# Mutating a minibinder against a Hyphomonadaceae protease domain

The target is a putative ATP-dependent zinc protease domain-containing protein from Hyphomonadaceae.

Target sequence: MLNKLVAGASAAILMASPAFGDSAKTAEKERFTLGWLEHVRIVGLDIELDAKLDTGATTSSIHAVILEKPKRDEFDDEENGRDIIFKVINEDGDERTIDTKIVRWASIKTKKGGLVHRPVVELEFCLGGRIIKDEVTLADRAHFNYETLIGRNMLKSAGIIVDSSDIYTKKARCNE

Starting binder: MTLDELIIRLKEVLAGEARGELNPGELFEVFNAIYQLFKERGKSKEVFKNKVYERVRDSEHAVEKFEEYLDEFLDQQ

Computed backbone of the complex, before any changes:
């Protein structure tokens, strides 16, 4: 039981805890490999999207049409936790509306040297048979080739290794 | 300078740190300039810290050391 999932357990007899600064070695999900392009599903919605698994992106993003958002205040964090409503759209033209909470704004450098500010929400994805919940930046661009970008935040939390030679390796189905 | 302009400069300084080119004086000058904008608006040190983190945490550079630098700066205020 603990032998496999918390390897620090055997060393941990000394330690069981914490010297870890070191949180105890936790029961991490086994790392697994996906292709650089996969199907993804948003948990709780009947919609499947294409996801580029992008080790060059720090934070995940999704193409969204924003319907309602709070006013951004660059000097205050009070807008965090306020309602945001947006649509996601797949290549087949299926649409779903999401009503959730904004967690923050991302400031992203433009190619011209300025900043653009985009809302960030938490979304829960089914990707490669795993459920992953993390921050996703809402990108307001109709010309994306793929609706979803899976960045290092989600790749790291789910233990995903990206195979640059493969695509669509697994169905977007998760056990519940 | 606007907050956006200072954040762009901050991101540039942090990118230099990743290449081993960090200038600590320049970093604290940028922190101070940003801090004065928050102070002028009556915002707490905690709001300043949180909003600065919010603005840079999607960069690929050195979030771990960033909090230490920011705390050191704030201790001097």

Every structure here is a prediction, and every binding outcome is inferred from those structures rather than measured.

1. Is I8L + R55N + D58M bad news for binding? Result: Yes, predicted binding suffers badly, and the starting design remains the template, our best so far. In that design, I8 rests on the target's G114 and L115, R55 hydrogen-bonds to target S107, and D58 forms a salt bridge with target R104. The variant has no reliable pose, so the damage can't be traced to one mutation.

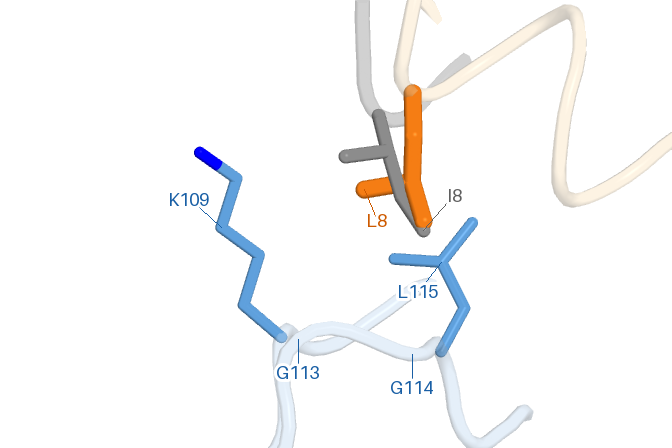
I8L near target K109, G113, G114 and L115, with the old side chain gray, the new one orange and target residues blue. Here and below, any dashes link polar atoms that lie close in one sampled model; some don't hold up in repeat predictions, and the text doesn't count them.

2. What does L3I + D58R do to the strength of the complex? Result: It weakens it, by prediction. The template's L3 sits against target E74 and F75, while D58 bonds to target T59 and R104. The variant's placement is uncertain, but an arginine at 58 would plausibly repel R104 where aspartate attracted it.

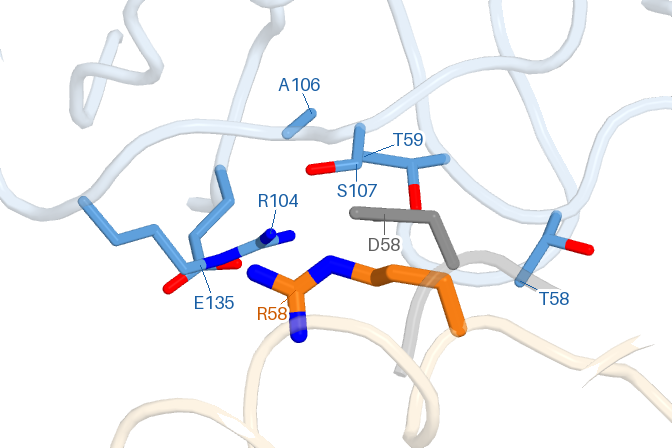
D58R overlaid on the template's pose, near target T58, T59 and R104.

3. Would D4N + V47A + K51E be preferred over the template? Result: No, the template is predicted to bind far better. Its D4 hydrogen-bonds to target H117, V47 only grazes the target, and K51 reaches into the acidic target loop from D73 to E79. No convincing pose emerges, and placing a glutamate among those acids is one likely cause.

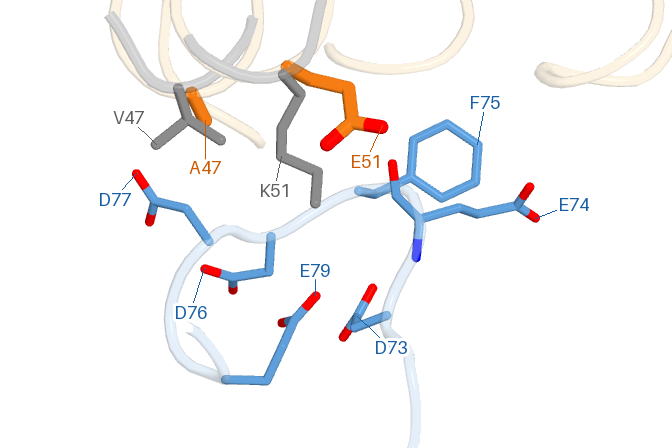
K51E and V47A overlaid on the template's pose, beside target D73, E74, D76 and E79.

4. What verdict does K11F + R57K earn? Result: Favourable; predicted binding goes up, and this becomes the template. In helix 1, K11 touched target K109 and hydrogen-bonded to the S107 backbone, whereas F11 lies against target L115. K57 keeps the arginine's salt bridge to target E135. The new hydrophobic contact may explain the gain, though neither mutation is tested alone.

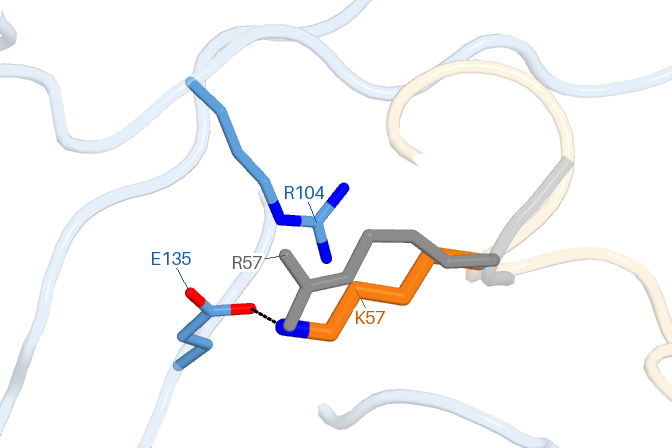
R57K with target R104 and E135.

5. Does F38M + E54R sacrifice binding strength? Result: Yes, the modelled complex is weaker. M38 still contacts target F75, as the phenylalanine did. R54 gains a salt bridge to target E78 but brings positive charge close to target R104. That repulsion, or the loss of an aromatic partner for F75, may outweigh the new bridge.

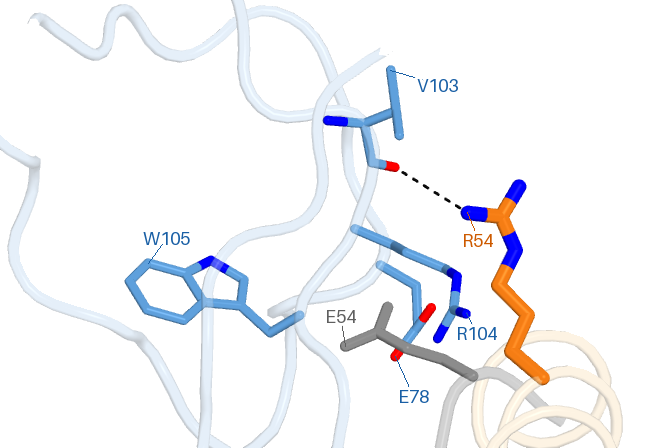
E54R among target E78, R104 and W105.

6. Does D4A + I8M + D58H outperform the template? Result: No, it is predicted to fall far short. Alanine cannot make D4's hydrogen bond to target H117, histidine lacks D58's negative charge for target R104, and methionine reshapes the contact with target G114 and L115. With no dependable pose, any of these could be responsible.

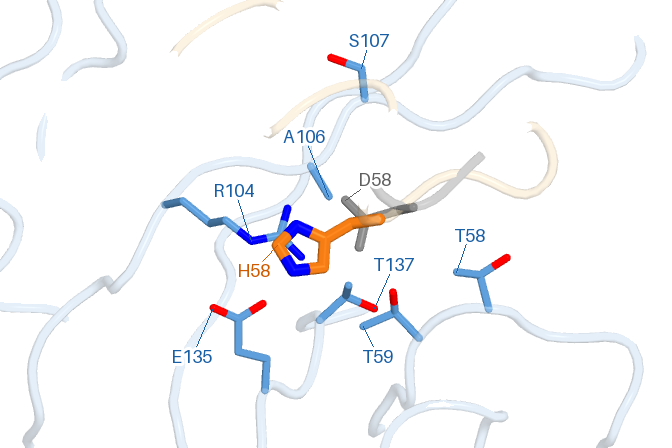
D58H overlaid on the template's pose, near target T59, R104 and A106.

7. Does V47I + V63G spell trouble for binding? Result: No, predicted binding rises, and both mutations join the template. Like the valine before it, I47 in helix 3 only brushes the target loop around F75. The binder's loop position 63 has no stable target contact either way, and its N50 loses a hydrogen bond to target D77. The contacts don't explain this gain.

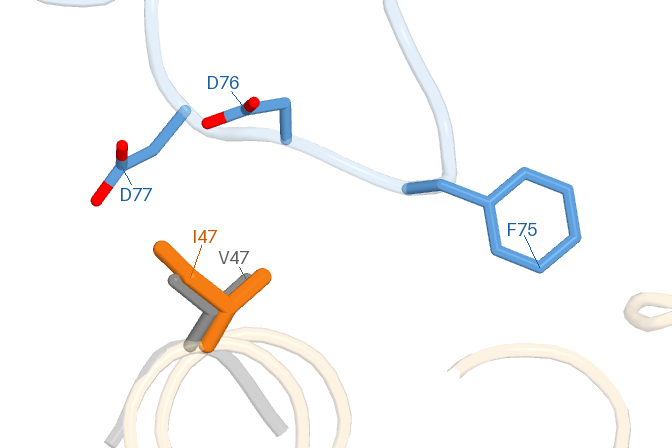
V47I beside target F75, D76 and D77.

8. How does D4S + R41H affect the strength of the complex? Result: It weakens it greatly in the prediction. S4 loses the hydrogen bond to target H117 and hardly reaches L115. H41 still meets target F75, but the binder's L37 no longer does. Removing D4's charge next to target E74 might look helpful, yet its hydrogen bond and packing may matter more.

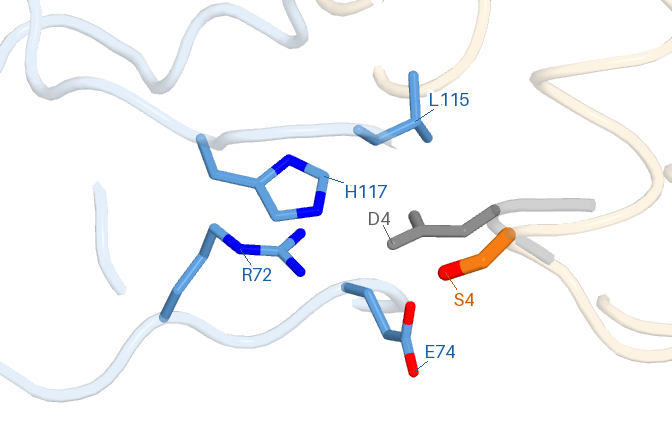
D4S near target E74, L115 and H117.

9. Would F11M + K51F + R55I be a better choice than the template? Result: No, the template is expected to bind better. M11 keeps the contacts with target K109 and L115, while I55 gives up the hydrogen bond to target S107. F51 loses lysine's salt bridge to target E79 and its bonds to the D73 and D76 backbone. An uncharged ring probably suits that acidic loop poorly.

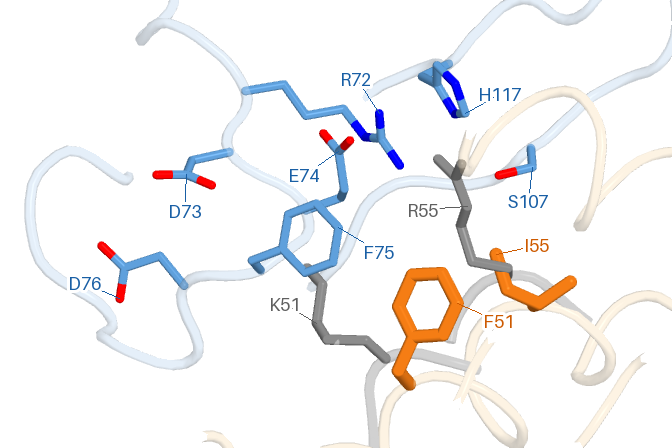
K51F and R55I near target D73, E74, D76 and S107.

10. What is the verdict on S59D + E60M? Result: Unfavourable; predicted binding goes down. These binder loop positions skim target T58 before and after. D59 also comes near target K109, and M60 near target R152, but such faint contacts offer no clear reason for the decline.

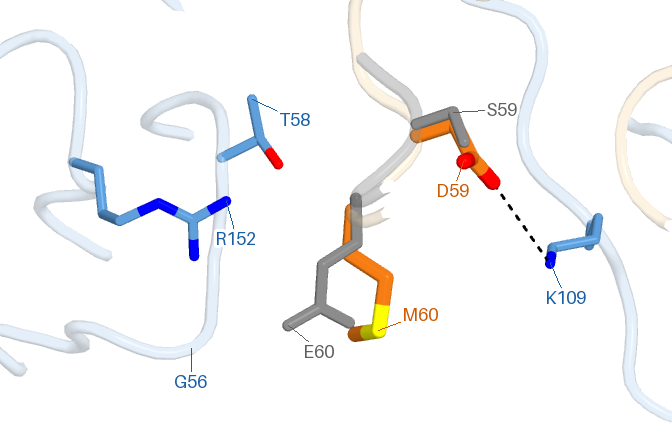
E60M and S59D near target T58, K109 and R152.

11. Does L3Q + D4Q + F11Y cost binding strength? Result: Yes, the predicted loss is large, and the binder can't be placed with confidence. All three mutations alter helix 1, where L3 meets target F75, D4 bonds to target H117, and F11 contacts target K109 and L115. Making positions 3 and 11 more polar could undermine their hydrophobic packing.

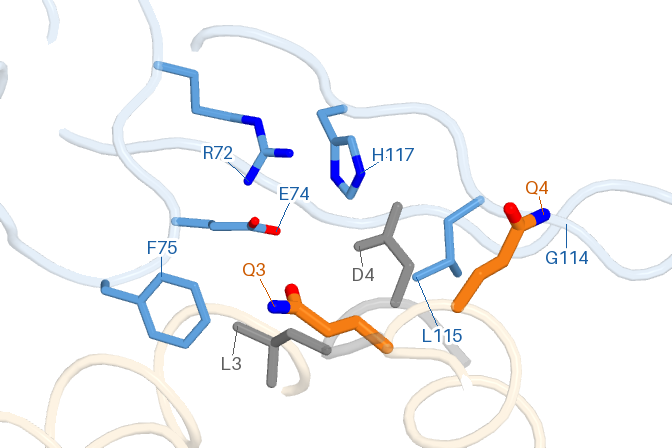
L3Q and D4Q overlaid on the template's pose, near target E74, F75, L115 and H117.

12. Is it fair to say N23D + L37Y beats the template? Result: No, it underperforms in the prediction. Binder position 23 stays clear of the target. Y37 in helix 2 keeps leucine's contact with target F75 and adds a hydrogen bond to E74. However, the binder's K43 and K51 lose bonds to target D76 and D73, respectively, suggesting the larger ring disturbs the fit around this loop.

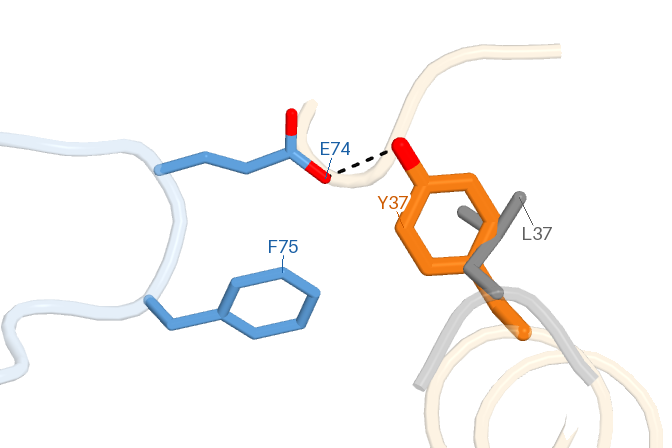
L37Y with target E74 and F75.

13. Is I8A + R41H bad news for the complex? Result: Yes, predicted binding drops sharply. I8 was seated on target G114 and L115, whereas A8 makes only glancing contact with G113 and L115. Alanine is probably too small to cover this patch. H41 retains contact with target F75, but it also appears in step 8 and may share the blame.

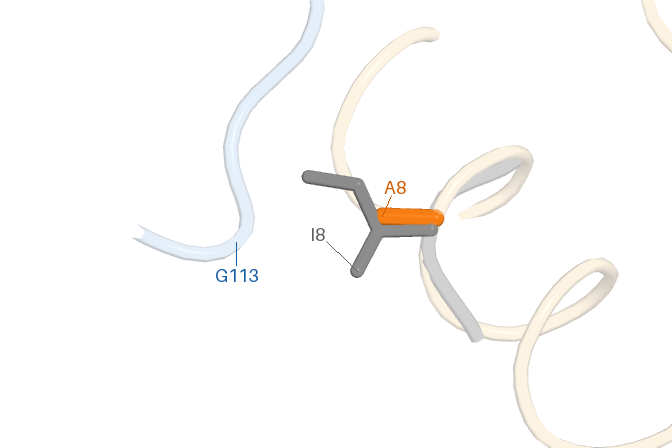
I8A near target G113, with the old binder overlaid on the new pose.

14. What does L3M + E12R do to binding strength? Result: It is predicted to weaken it severely. The template's L3 nestles against target E74 and F75, while E12 has no lasting target contact. No trustworthy pose is found. L3I and L3Q accompany the same problem, hinting that leucine's shape matters, although none of these mutations is tested alone.

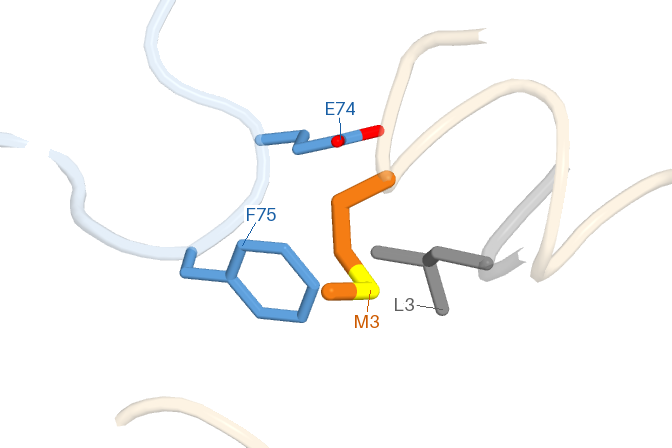
L3M overlaid on the template's pose, beside target E74 and F75.

15. Would P24F + E54N + R55S be preferred for engaging the target? Result: Yes, it is predicted to bind better and becomes the template. Binder position 24 remains off the interface. N54 hydrogen-bonds through its backbone to target R104, replacing E54's bond to the W105 backbone, and S55 loses the bond to target S107. The binder's K51 now pairs with target D77, while K43 lets go of the loop. Removing the like charges that faced target E79 and R72 may help, but R55N and R55I also remove the latter in variants that fare worse.

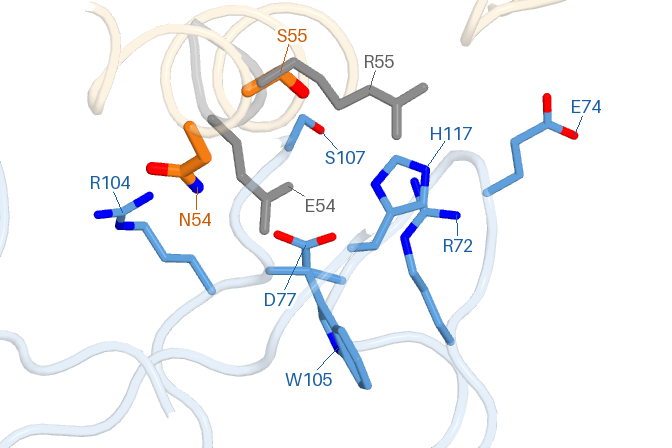
E54N and R55S near target R72, R104, W105 and S107.

16. What verdict would you give E12D + D75E? Result: Neutral; predicted binding is essentially flat, so the template stays. D12 forms a salt bridge with target K109 that E12 lacked, and binder position 75 in helix 4 has no steady contact either way. A bridge at the edge of the interface may add little because water competes for both charges.

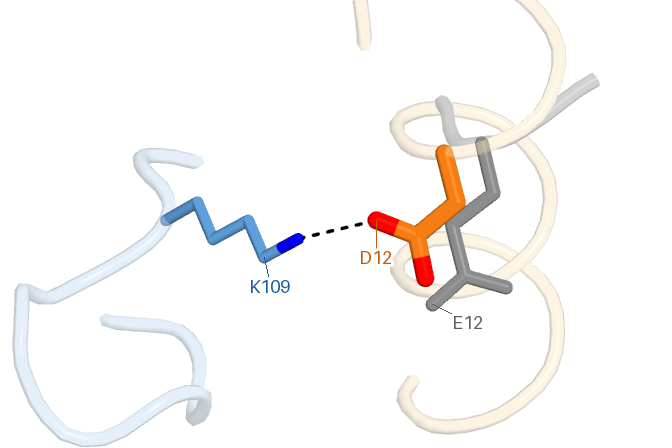
E12D with target K109.

17. Does E46Q + D75E give up binding strength? Result: No, predicted strength is about the same, and the template is unchanged. Neither binder position engages the target consistently before or after, which fits the lack of effect.

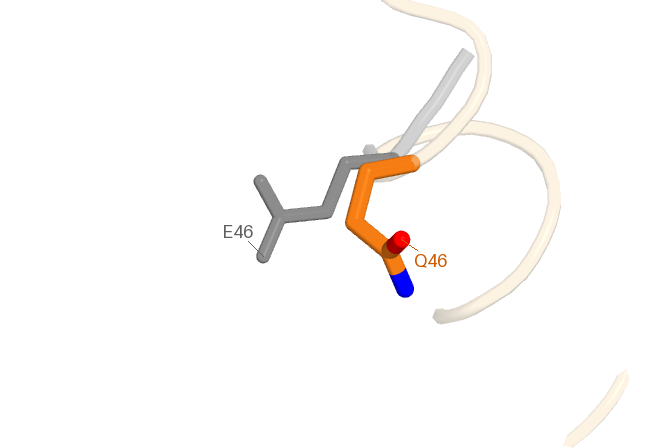
E46Q, with no target residue close enough to be drawn.

The best design overall comes from step 15 and carries K11F + P24F + V47I + E54N + R55S + R57K + V63G. It has a confidently modelled interface and is predicted to bind far better than the starting design.

Final binder: MTLDELIIRLFEVLAGEARGELNFGELFEVFNAIYQLFKERGKSKEIFKNKVYNSVKDSEHAGEKFEEYLDEFLDQQ

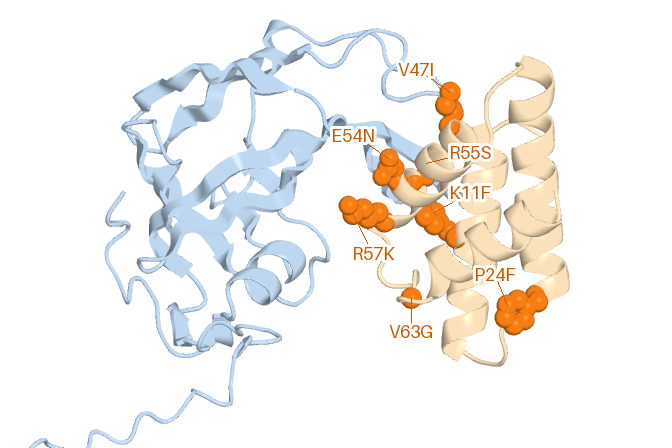
The whole final complex, with the target pale blue, the binder pale orange and side chains that differ from the start as orange spheres.

So what does this target want? Since mutations always come in groups, each preference is an inference. The predictions favor covering two hydrophobic spots. Target F75 is met by the binder's L3, L37, F38 and the long side chain of R41, while target L115 is covered by I7, I8 and F11.

They also favor specific polar partners on the binder: aspartate at 4 for target H117, lysine at 51 for the acidic loop, a positive side chain at 57 for target E135, and aspartate at 58 for target T59 and R104. The smaller, neutral N54 and S55 fit well in the best combination.

The predictions argue against replacing the binder's L3, D4, I8, R41, K51 or D58, since every variant that does so fares worse. Avoid adding positive charge beside target R104 or negative charge against the acidic loop, and don't assume that an extra salt bridge or hydrogen bond will improve predicted binding.